A lysine on a loop of translation initiation factor 1A from Saccharolobus islandicus is the most distinctive residue of this site. In the starting antibody Fv, glutamates from the heavy chain and tyrosines and a methionine from the light chain surround it. All structures and binding effects here come from computation, and none has been measured at the bench.

Target sequence: MPKKDRAQEAPSRDVPKPEEGQTICVVKKMLGGDHLVVLCMDGKERLARIPGKIRKKMWMREGDVVLVGIWDFQPNRCDILYKYGNDEIKRLVNENIISREVIDQLRG

Starting Fv: VH: QVQLVQSGAEVKKPGASVKVSCKASGYTFTDDDTEWVRQAPRQGLEWMGEINIKLGYTRLNQKFKDRVTMTRDTSTSTVYMELSSLRSEDTAVYYCAREDTDEDKEYWGQGTLVTVSS VL: DIVMTQTPLSLSVTPGQPASISCRSSQSLLDFFGNTLLYWYLHKPGQPPQLLIYEASNRASGVPDRFSGSGSGTDFTLKISRVEAEDVGVYYCMQDLGMPSTFGGGTKVEIK

In silico complex, binder last:
């Protein structure tokens, strides 16, 4: 029965982790369209976009934890590469990729 | 009827700059991104970049990063692409395009031939 | 840059016969929403390019249903079930997942 018993057991495949040129951020503000303001673990605020064109509705909310790819020539710009679900965030914290305290600070 | 109308053909010398305009009519100008694509003679299509009309932010192909500028003027419903330090290999037809997500389609300008020759 | 490789470079097709064009990307084009950011264009002589297929398999508005796209990951196909004279031109695949957006080299389709 309890949904509590299954909260941790339904991880899907590998959770994407930051590679070179990538970092984890929190969505701070929706700018309309496919652009967002994110605040990243390095303390930097960036303008992010959601890749693609003629996209059907894309669901992003303030507080979402995301993986981004930082632009080489404009490091205050990035692309959204992945949106983490709650279970995936727990795995990132358990693997010491990002601490719960940092996530809470970025969320404000 | 939605239309993107581009400025006319241009002939330029190496080292000069060209500014191509793309004027939209028939719908609200500020909703979607405008992108620029070019095709040199006997070559394929090449993406140059895009501008978000509402916010004015650009995404530019790093191949051109120092030579291309994109701007918009919402009061005239016009987007501009400027390419500087022209070379003969910049001879191409330059197209603007606008997506329409609500209609699942794109609108394309008629193209602007830019010829760079001594 | 994500490299887009098209085959064949050209096709000569008898009117009414099917045609098939392949496109392969150097990396997966699947985004985190489950959409595949692969697009097909047709550039007819004397006209601007036109969008045929968005997100690998969806026909753009006004595109005849003889055009269909398929594929996932890195391998994609555009099919024309019955080629007509108006289908002559160069077909391009394009990705919009990475920065910059990139096109394939094109596939020229002609009528025999």
């Amino acid at each position: 029965m309890p949904k509590k018993d299954r909260a941790q057991e339904a991880p899907s495949r590998d959770v994407p982790k930051p590679e070179e040129g990538q970092t984890i951020c929190v969505v701070k503000k929706m700018l309309g369209g496919d652009h967002l303001v994110v605040l990243c673990m390095d303390g930097k605020e960036r303008l992010a976009r959601i890749p693609g064109k003629i996209r059907k509705k894309m669901w992003m909310r303030e507080g979402d934890v995301v993986l981004v790819g930082i632009w080489d020539f404009q490091p205050n710009r990035c692309d959204i590469l992945y949106k983490y679900g709650n279970d995936e965030i727990k795995r990132l914290v358990n693997e010491n990729i990002i601490s719960r305290e940092v996530i809470d600070q970025l969320r404000g | 009827q939605v239309q993107l109308v581009q400025s006319g053909a241009e002939v330029k010398k190496p080292g000069a700059s060209v500014k191509v305009s793309c004027k939209a009519s028939g719908y609200t100008f500020t909703d979607d991104d405008t992108e620029w694509v070019r095709q040199a003679p006997r070559q394929g299509l090449e993406w140059m970049g895009e501008i978000n009309i509402k916010l004015g932010y650009t995404r530019l192909n790093q191949k051109f990063k120092d030579r291309v500028t994109m701007t918009r003027d919402t009061s005239t419903s016009t987007v501009y692409m400027e390419l500087s330090s022209l070379r003969s290999e910049d001879t191409a037809v330059y197209y603007c395009a606008r997506e329409d997500t609500d209609e699942d389609k794109e609108y394309w300008g008629q193209g602007t031939l830019v010829t760079v020759s001594s | 840059d994500i490299v887009m490789t098209q085959t064949p470079l050209s096709l000569s097709v008898t009117p009414g016969q099917p045609a098939s064009i392949s496109c392969r990307s150097s990396q997966s084009l699947l985004d985190f929403f489950g959409n595949t950011l692969l697009y097909w264009y047709l550039h007819k002589p004397g006209q601007p390019p036109q969008l045929l297929i968005y997100e690998a398999s969806n026909r753009a508005s006004g595109v005849p249903d003889r055009f269909s796209g398929s594929g996932s990951g890195t391998d994609f196909t555009l099919k024309i079930s019955r080629v007509e004279a108006e289908d002559v031109g160069v077909y391009y695949c394009m990705q919009d997942l990475g920065m910059p957006s990139t096109f394939g080299g094109g596939t020229k389709v002609e009528i025999k």

That lysine is target Lys53, and its loop continues through Ile54, Arg55 and Lys56. Numbering runs sequentially along each chain, with no antibody scheme. Each candidate is compared with the parent sequence, the best design up to that point.

## Candidate 1: heavy-chain T58I

Heavy-chain Thr58 in CDR-H2 hydrogen bonds through its backbone to target Arg77. With isoleucine there, the candidate ranks about level with the parent sequence and is set aside. The backbone now bonds to target Gln74. Both contacts use the main chain, which may explain why the side chain matters little.

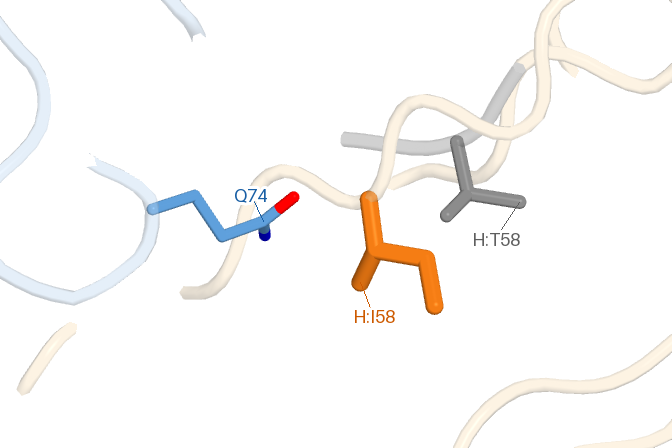
Heavy-chain T58I beside target Gln74, with the old side chain in gray, the new one in orange and the target in blue. These views use one predicted model apiece and draw its polar contacts as dashes; a bond that most other predictions lack is treated as absent in the text.

## Candidate 2: light-chain M94Q

In CDR-L3, light-chain Met94 rests against target Lys53. Glutamine leaves predicted binding essentially unchanged, so methionine stays. The amide hydrogen bonds to the same lysine, apparently an even trade for the packing.

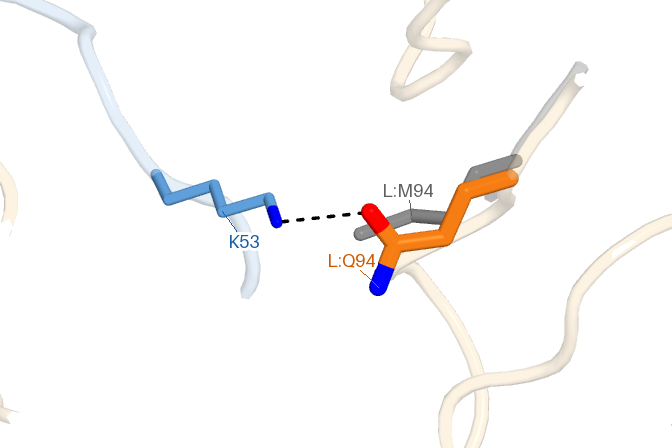
Light-chain M94Q with target Lys53.

## Candidate 3: heavy-chain D33K

Heavy-chain Asp33 in CDR-H1 sits near another negative charge, target Asp34. The lysine mutation is predicted to strengthen binding greatly, and this becomes the parent sequence.

The new lysine hydrogen bonds to the backbone of target Gly52, although it also approaches the positive target Arg49. Relieving repulsion between two acids while adding a hydrogen bond is a plausible explanation, at least in this sequence background.

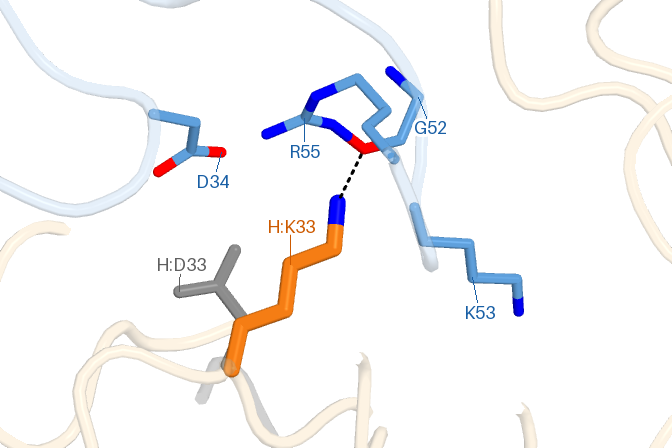
Heavy-chain D33K among target Asp34, Gly52, Lys53 and Arg55.

## Candidate 4: heavy-chain D102E/D104L, light-chain F33Q

In CDR-H3, heavy-chain Asp102 only grazes target Lys56, while heavy-chain Asp104 forms a salt bridge with it. Light-chain Phe33 in CDR-L1 lies against target Met58 and Met60. The combination comes out ahead in the prediction, and all three mutations are carried forward.

Heavy-chain Glu102 takes over the salt bridge, and heavy-chain Leu104 meets target Ile54, as does light-chain Leu51. Light-chain Gln33 keeps the contact with target Met58, and light-chain Phe32 adds target Ile80. Better hydrophobic packing with the charge pair preserved could account for the gain, but no single mutation can be credited.

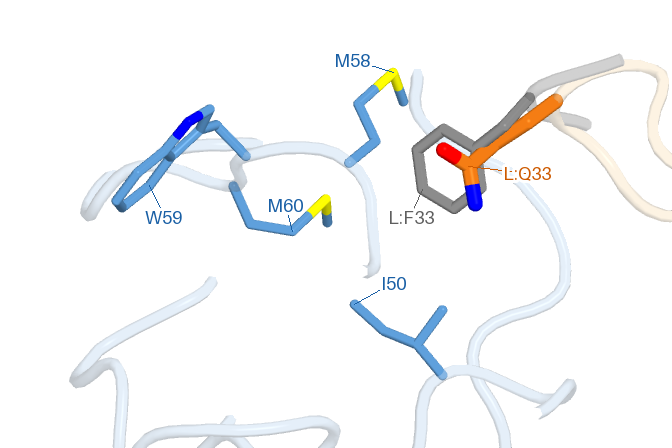
Light-chain F33Q with target Ile50, Met58, Trp59 and Met60.

## Candidate 5: heavy-chain D31Q

Heavy-chain Asp31 in CDR-H1 touches target Gly33. The prediction hardly moves with glutamine, and the parent sequence stands. The new side chain only brushes target Gly33 and Lys57, suggesting that the original contact contributes little.

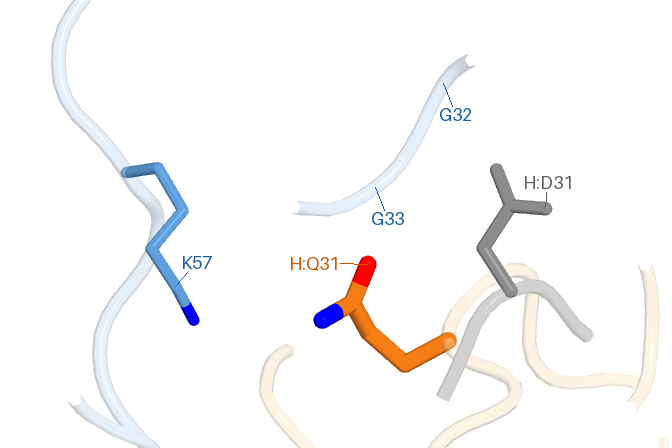
Heavy-chain D31Q near target Gly32, Gly33 and Lys57.

## Candidate 6: light-chain M99N

Light-chain Met99 in CDR-L3 leans on target Trp71. The asparagine candidate is superior by the score and becomes the parent sequence.

Asparagine makes only glancing contact with target Arg49, Trp71 and Asp79, and light-chain Asp96 loses a hydrogen bond to the backbone of target Gly52. These contacts do not explain the gain, though a small polar residue may suit the charged surroundings better.

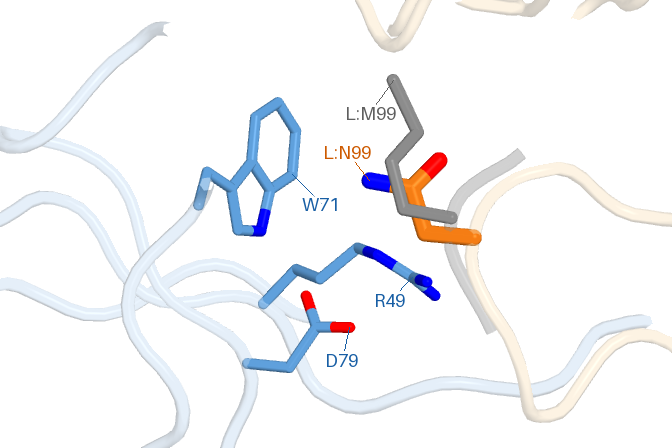
Light-chain M99N with target Arg49, Trp71 and Asp79.

## Candidate 7: heavy-chain T101Y

Heavy-chain Thr101 in CDR-H3 contacts target Ile54 and Lys56. Tyrosine ranks about the same and is not kept. The ring holds only the lysine contact, and heavy-chain Glu102 loses its salt bridge, so extra bulk seems to offer no net benefit.

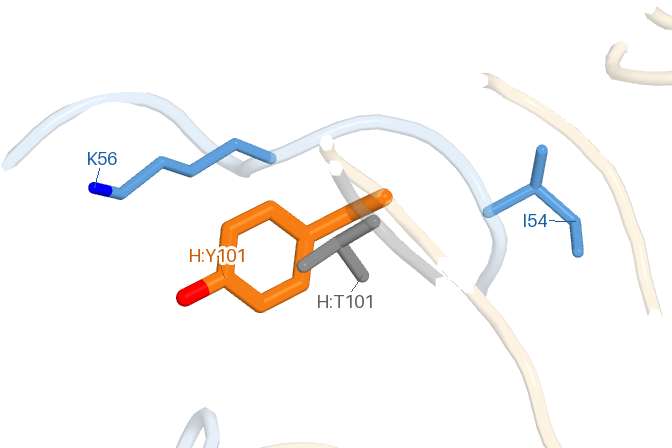
Heavy-chain T101Y beside target Ile54 and Lys56.

## Candidate 8: heavy-chain Y57F/L104D, light-chain L97K

Heavy-chain Tyr57 in CDR-H2 covers target His35 and Leu47, and heavy-chain Leu104 touches target Ile54. Light-chain Leu97 in CDR-L3 skims target Arg49, Pro51 and Asp79. Together the mutations make no appreciable difference to predicted binding, and none is retained.

Phenylalanine keeps the ring's contacts and adds target Leu31, the aspartate largely lets go of target Ile54, and the lysine remains peripheral. The tyrosine hydroxyl looks dispensable, although opposing effects could be cancelling.

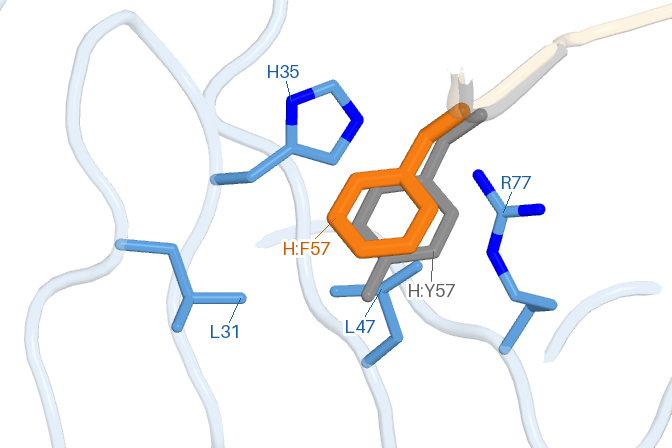
Heavy-chain Y57F with target Leu31, His35, Leu47 and Arg77.

## Candidate 9: heavy-chain K33D

This mutation restores the starting aspartate where heavy-chain Lys33 now bonds to the backbone of target Gly52 and touches target Lys53. The two designs come out roughly even, so lysine stays.

The aspartate has no stable target contact, and its earlier close approach to target Asp34 is absent. The intervening mutations may have shifted the interface enough to avoid that repulsion. A mutation's value can thus depend on the sequence around it.

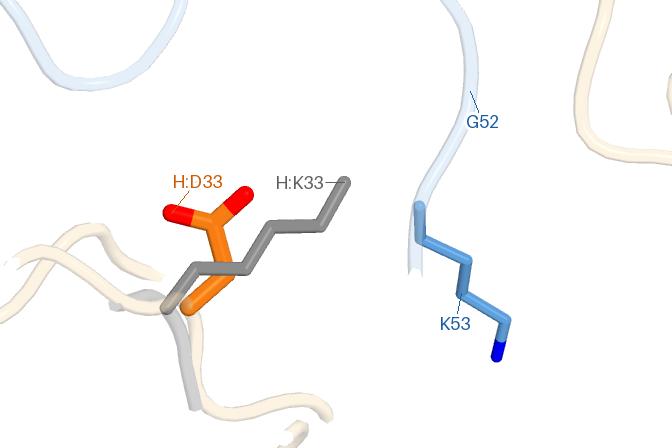
Heavy-chain K33D near target Gly52 and Lys53.

## Candidate 10: light-chain M94E

Light-chain Met94 still lies against target Lys53. The glutamate candidate is predicted to bind about as tightly and is dropped. It forms a salt bridge with that lysine, while heavy-chain Glu102 loses its own to target Lys56. With acidic partners already around target Lys53, another may only just repay the cost of shedding its water.

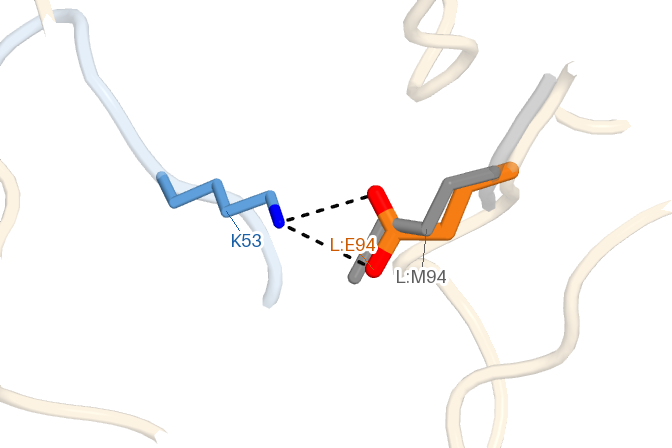
Light-chain M94E with target Lys53.

## Candidate 11: heavy-chain L104G

Glycine removes the heavy-chain Leu104 side chain that sits against target Ile54. The ranking is effectively tied, and leucine remains. Little contact with the isoleucine survives at this position, so the leucine seems optional, perhaps because other binder residues also cover that spot.

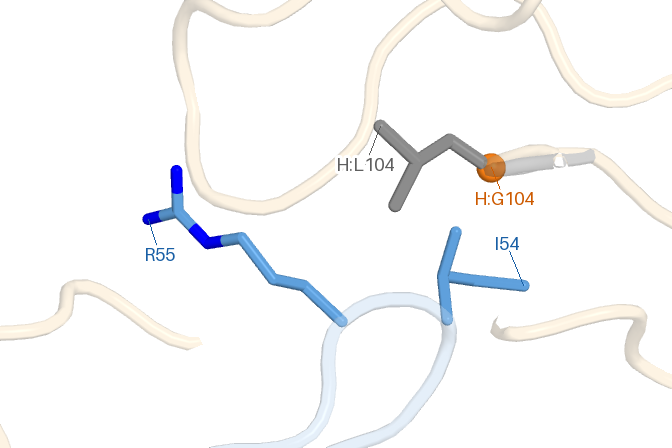
Heavy-chain L104G beside target Ile54 and Arg55.

## Candidate 12: heavy-chain R59Q, light-chain F32Y/D96N

Heavy-chain Arg59 in CDR-H2 lies against target Trp71 and the like-charged Arg49. Light-chain Phe32 in CDR-L1 nestles among target Met60, Ile80, Leu81, Tyr82 and Lys83, and light-chain Asp96 in CDR-L3 touches target Gly52 and Lys53. This candidate is predicted to bind far more weakly and is discarded.

The glutamine hydrogen bonds to target Arg49, and the asparagine to the backbone of target Gly52 and Lys53. The tyrosine, however, keeps only target Tyr82 from the old patch and meets target Arg6, Pro16 and Leu67 instead. A hydroxyl may fit poorly in that largely hydrophobic patch, but any of the three mutations could contribute to the loss.

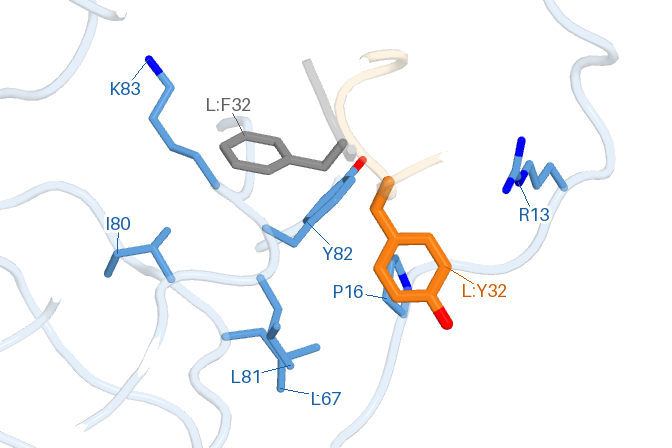
Light-chain F32Y with target Arg13, Pro16, Leu67 and Ile80 through Lys83.

## Candidate 13: heavy-chain E35Q/N52H/E106W

Heavy-chain Glu35 in CDR-H1 and Glu106 in CDR-H3 both form salt bridges with target Lys53, and the latter also touches target Ile54. Heavy-chain Asn52 in CDR-H2 scarcely reaches target Gly33 and His35. The candidate ranks lower, so the parent sequence stands.

Glutamine hydrogen bonds to target Lys53, tryptophan lies across target Lys53 and Ile54, and histidine meets target His35. The enclosed lysine has lost both salt bridges, which is the likeliest cause, although the mutations are not tested separately.

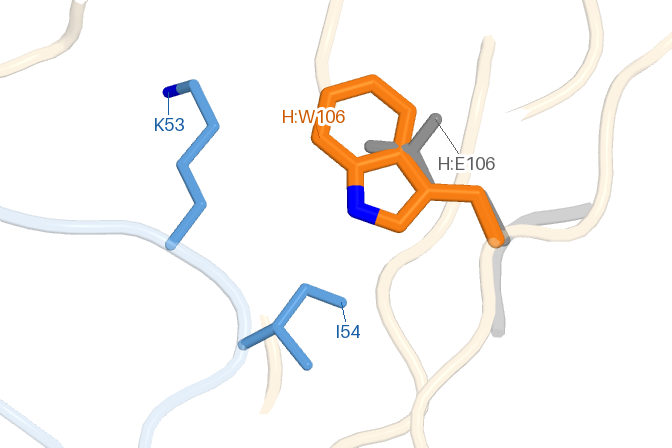
Heavy-chain E106W with target Lys53 and Ile54.

## Candidate 14: heavy-chain E102D

Heavy-chain Glu102 pairs with target Lys56. Shortening it to aspartate is neutral by the score, and glutamate stays. The salt bridge persists, so either acid appears able to reach.

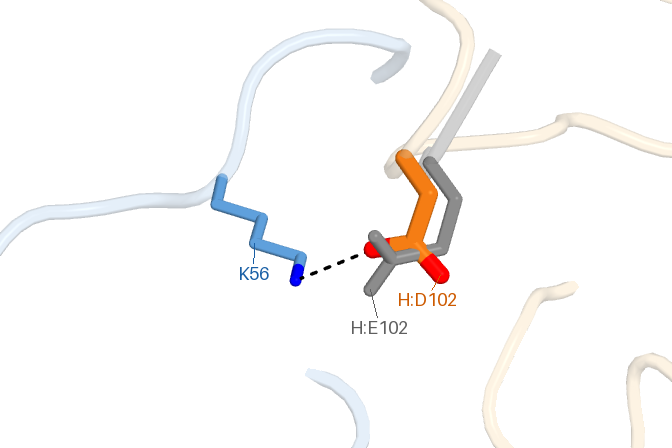
Heavy-chain E102D beside target Lys56.

## Candidate 15: heavy-chain D31H

In the current parent sequence, heavy-chain Asp31 hydrogen bonds to the backbone of target Gly33. Histidine finishes level in the prediction and is not adopted. It keeps that bond and lies against target Gly32 and Gly33, while CDR-H3 loses contacts with target Lys56, possibly offsetting the added packing.

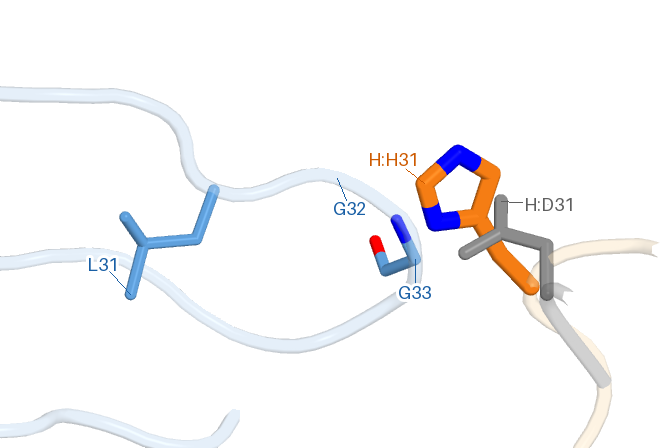
Heavy-chain D31H near target Leu31, Gly32 and Gly33.

## What the predictions favor

Candidate 6 is the best design overall and ranks far higher than the start, with a confidently predicted interface. It carries heavy-chain D33K/D102E/D104L and light-chain F33Q/M99N.

Final Fv: VH: QVQLVQSGAEVKKPGASVKVSCKASGYTFTDDKTEWVRQAPRQGLEWMGEINIKLGYTRLNQKFKDRVTMTRDTSTSTVYMELSSLRSEDTAVYYCAREDTEELKEYWGQGTLVTVSS VL: DIVMTQTPLSLSVTPGQPASISCRSSQSLLDFQGNTLLYWYLHKPGQPPQLLIYEASNRASGVPDRFSGSGSGTDFTLKISRVEAEDVGVYYCMQDLGNPSTFGGGTKVEIK

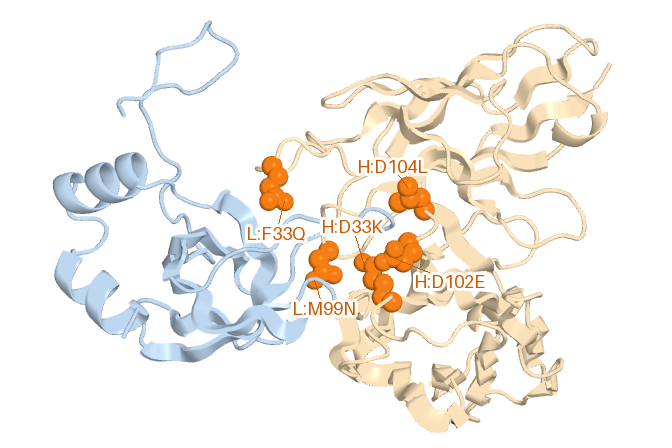
The final complex, with the target in pale blue, the binder in pale orange and side chains that differ from the start as orange spheres.

The predictions favor an acidic pocket for target Lys53, formed by heavy-chain Glu35 and Glu106 and lined by light-chain Tyr39 and Tyr41. Light-chain position 94 accepts methionine, glutamine or glutamate. Along the same target loop, Ile54 sits against leucine and tyrosine side chains, Arg55 pairs with light-chain Glu55, and Lys56 pairs with either acid at heavy-chain 102, though that last bridge is often lost without a net penalty.

On the flanks, the models favor hydrophobic side chains: light-chain Phe32 against target Met60 and Ile80 through Lys83, and heavy-chain Leu55 and an aromatic residue at 57 against target Leu31, His35 and Leu47. Asparagine is preferred to methionine at light-chain 99. Lysine at heavy-chain 33 helps greatly in the starting background but is interchangeable with aspartate later, and heavy-chain 31, 101 and 104 tolerate the substitutions tried.

The predictions argue against crowding target Asp34 with an acid at heavy-chain 33, removing the charges around target Lys53, or dislodging light-chain Phe32. The last two warnings rest on combined mutations, and in both cases new hydrogen bonds fail to rescue predicted binding.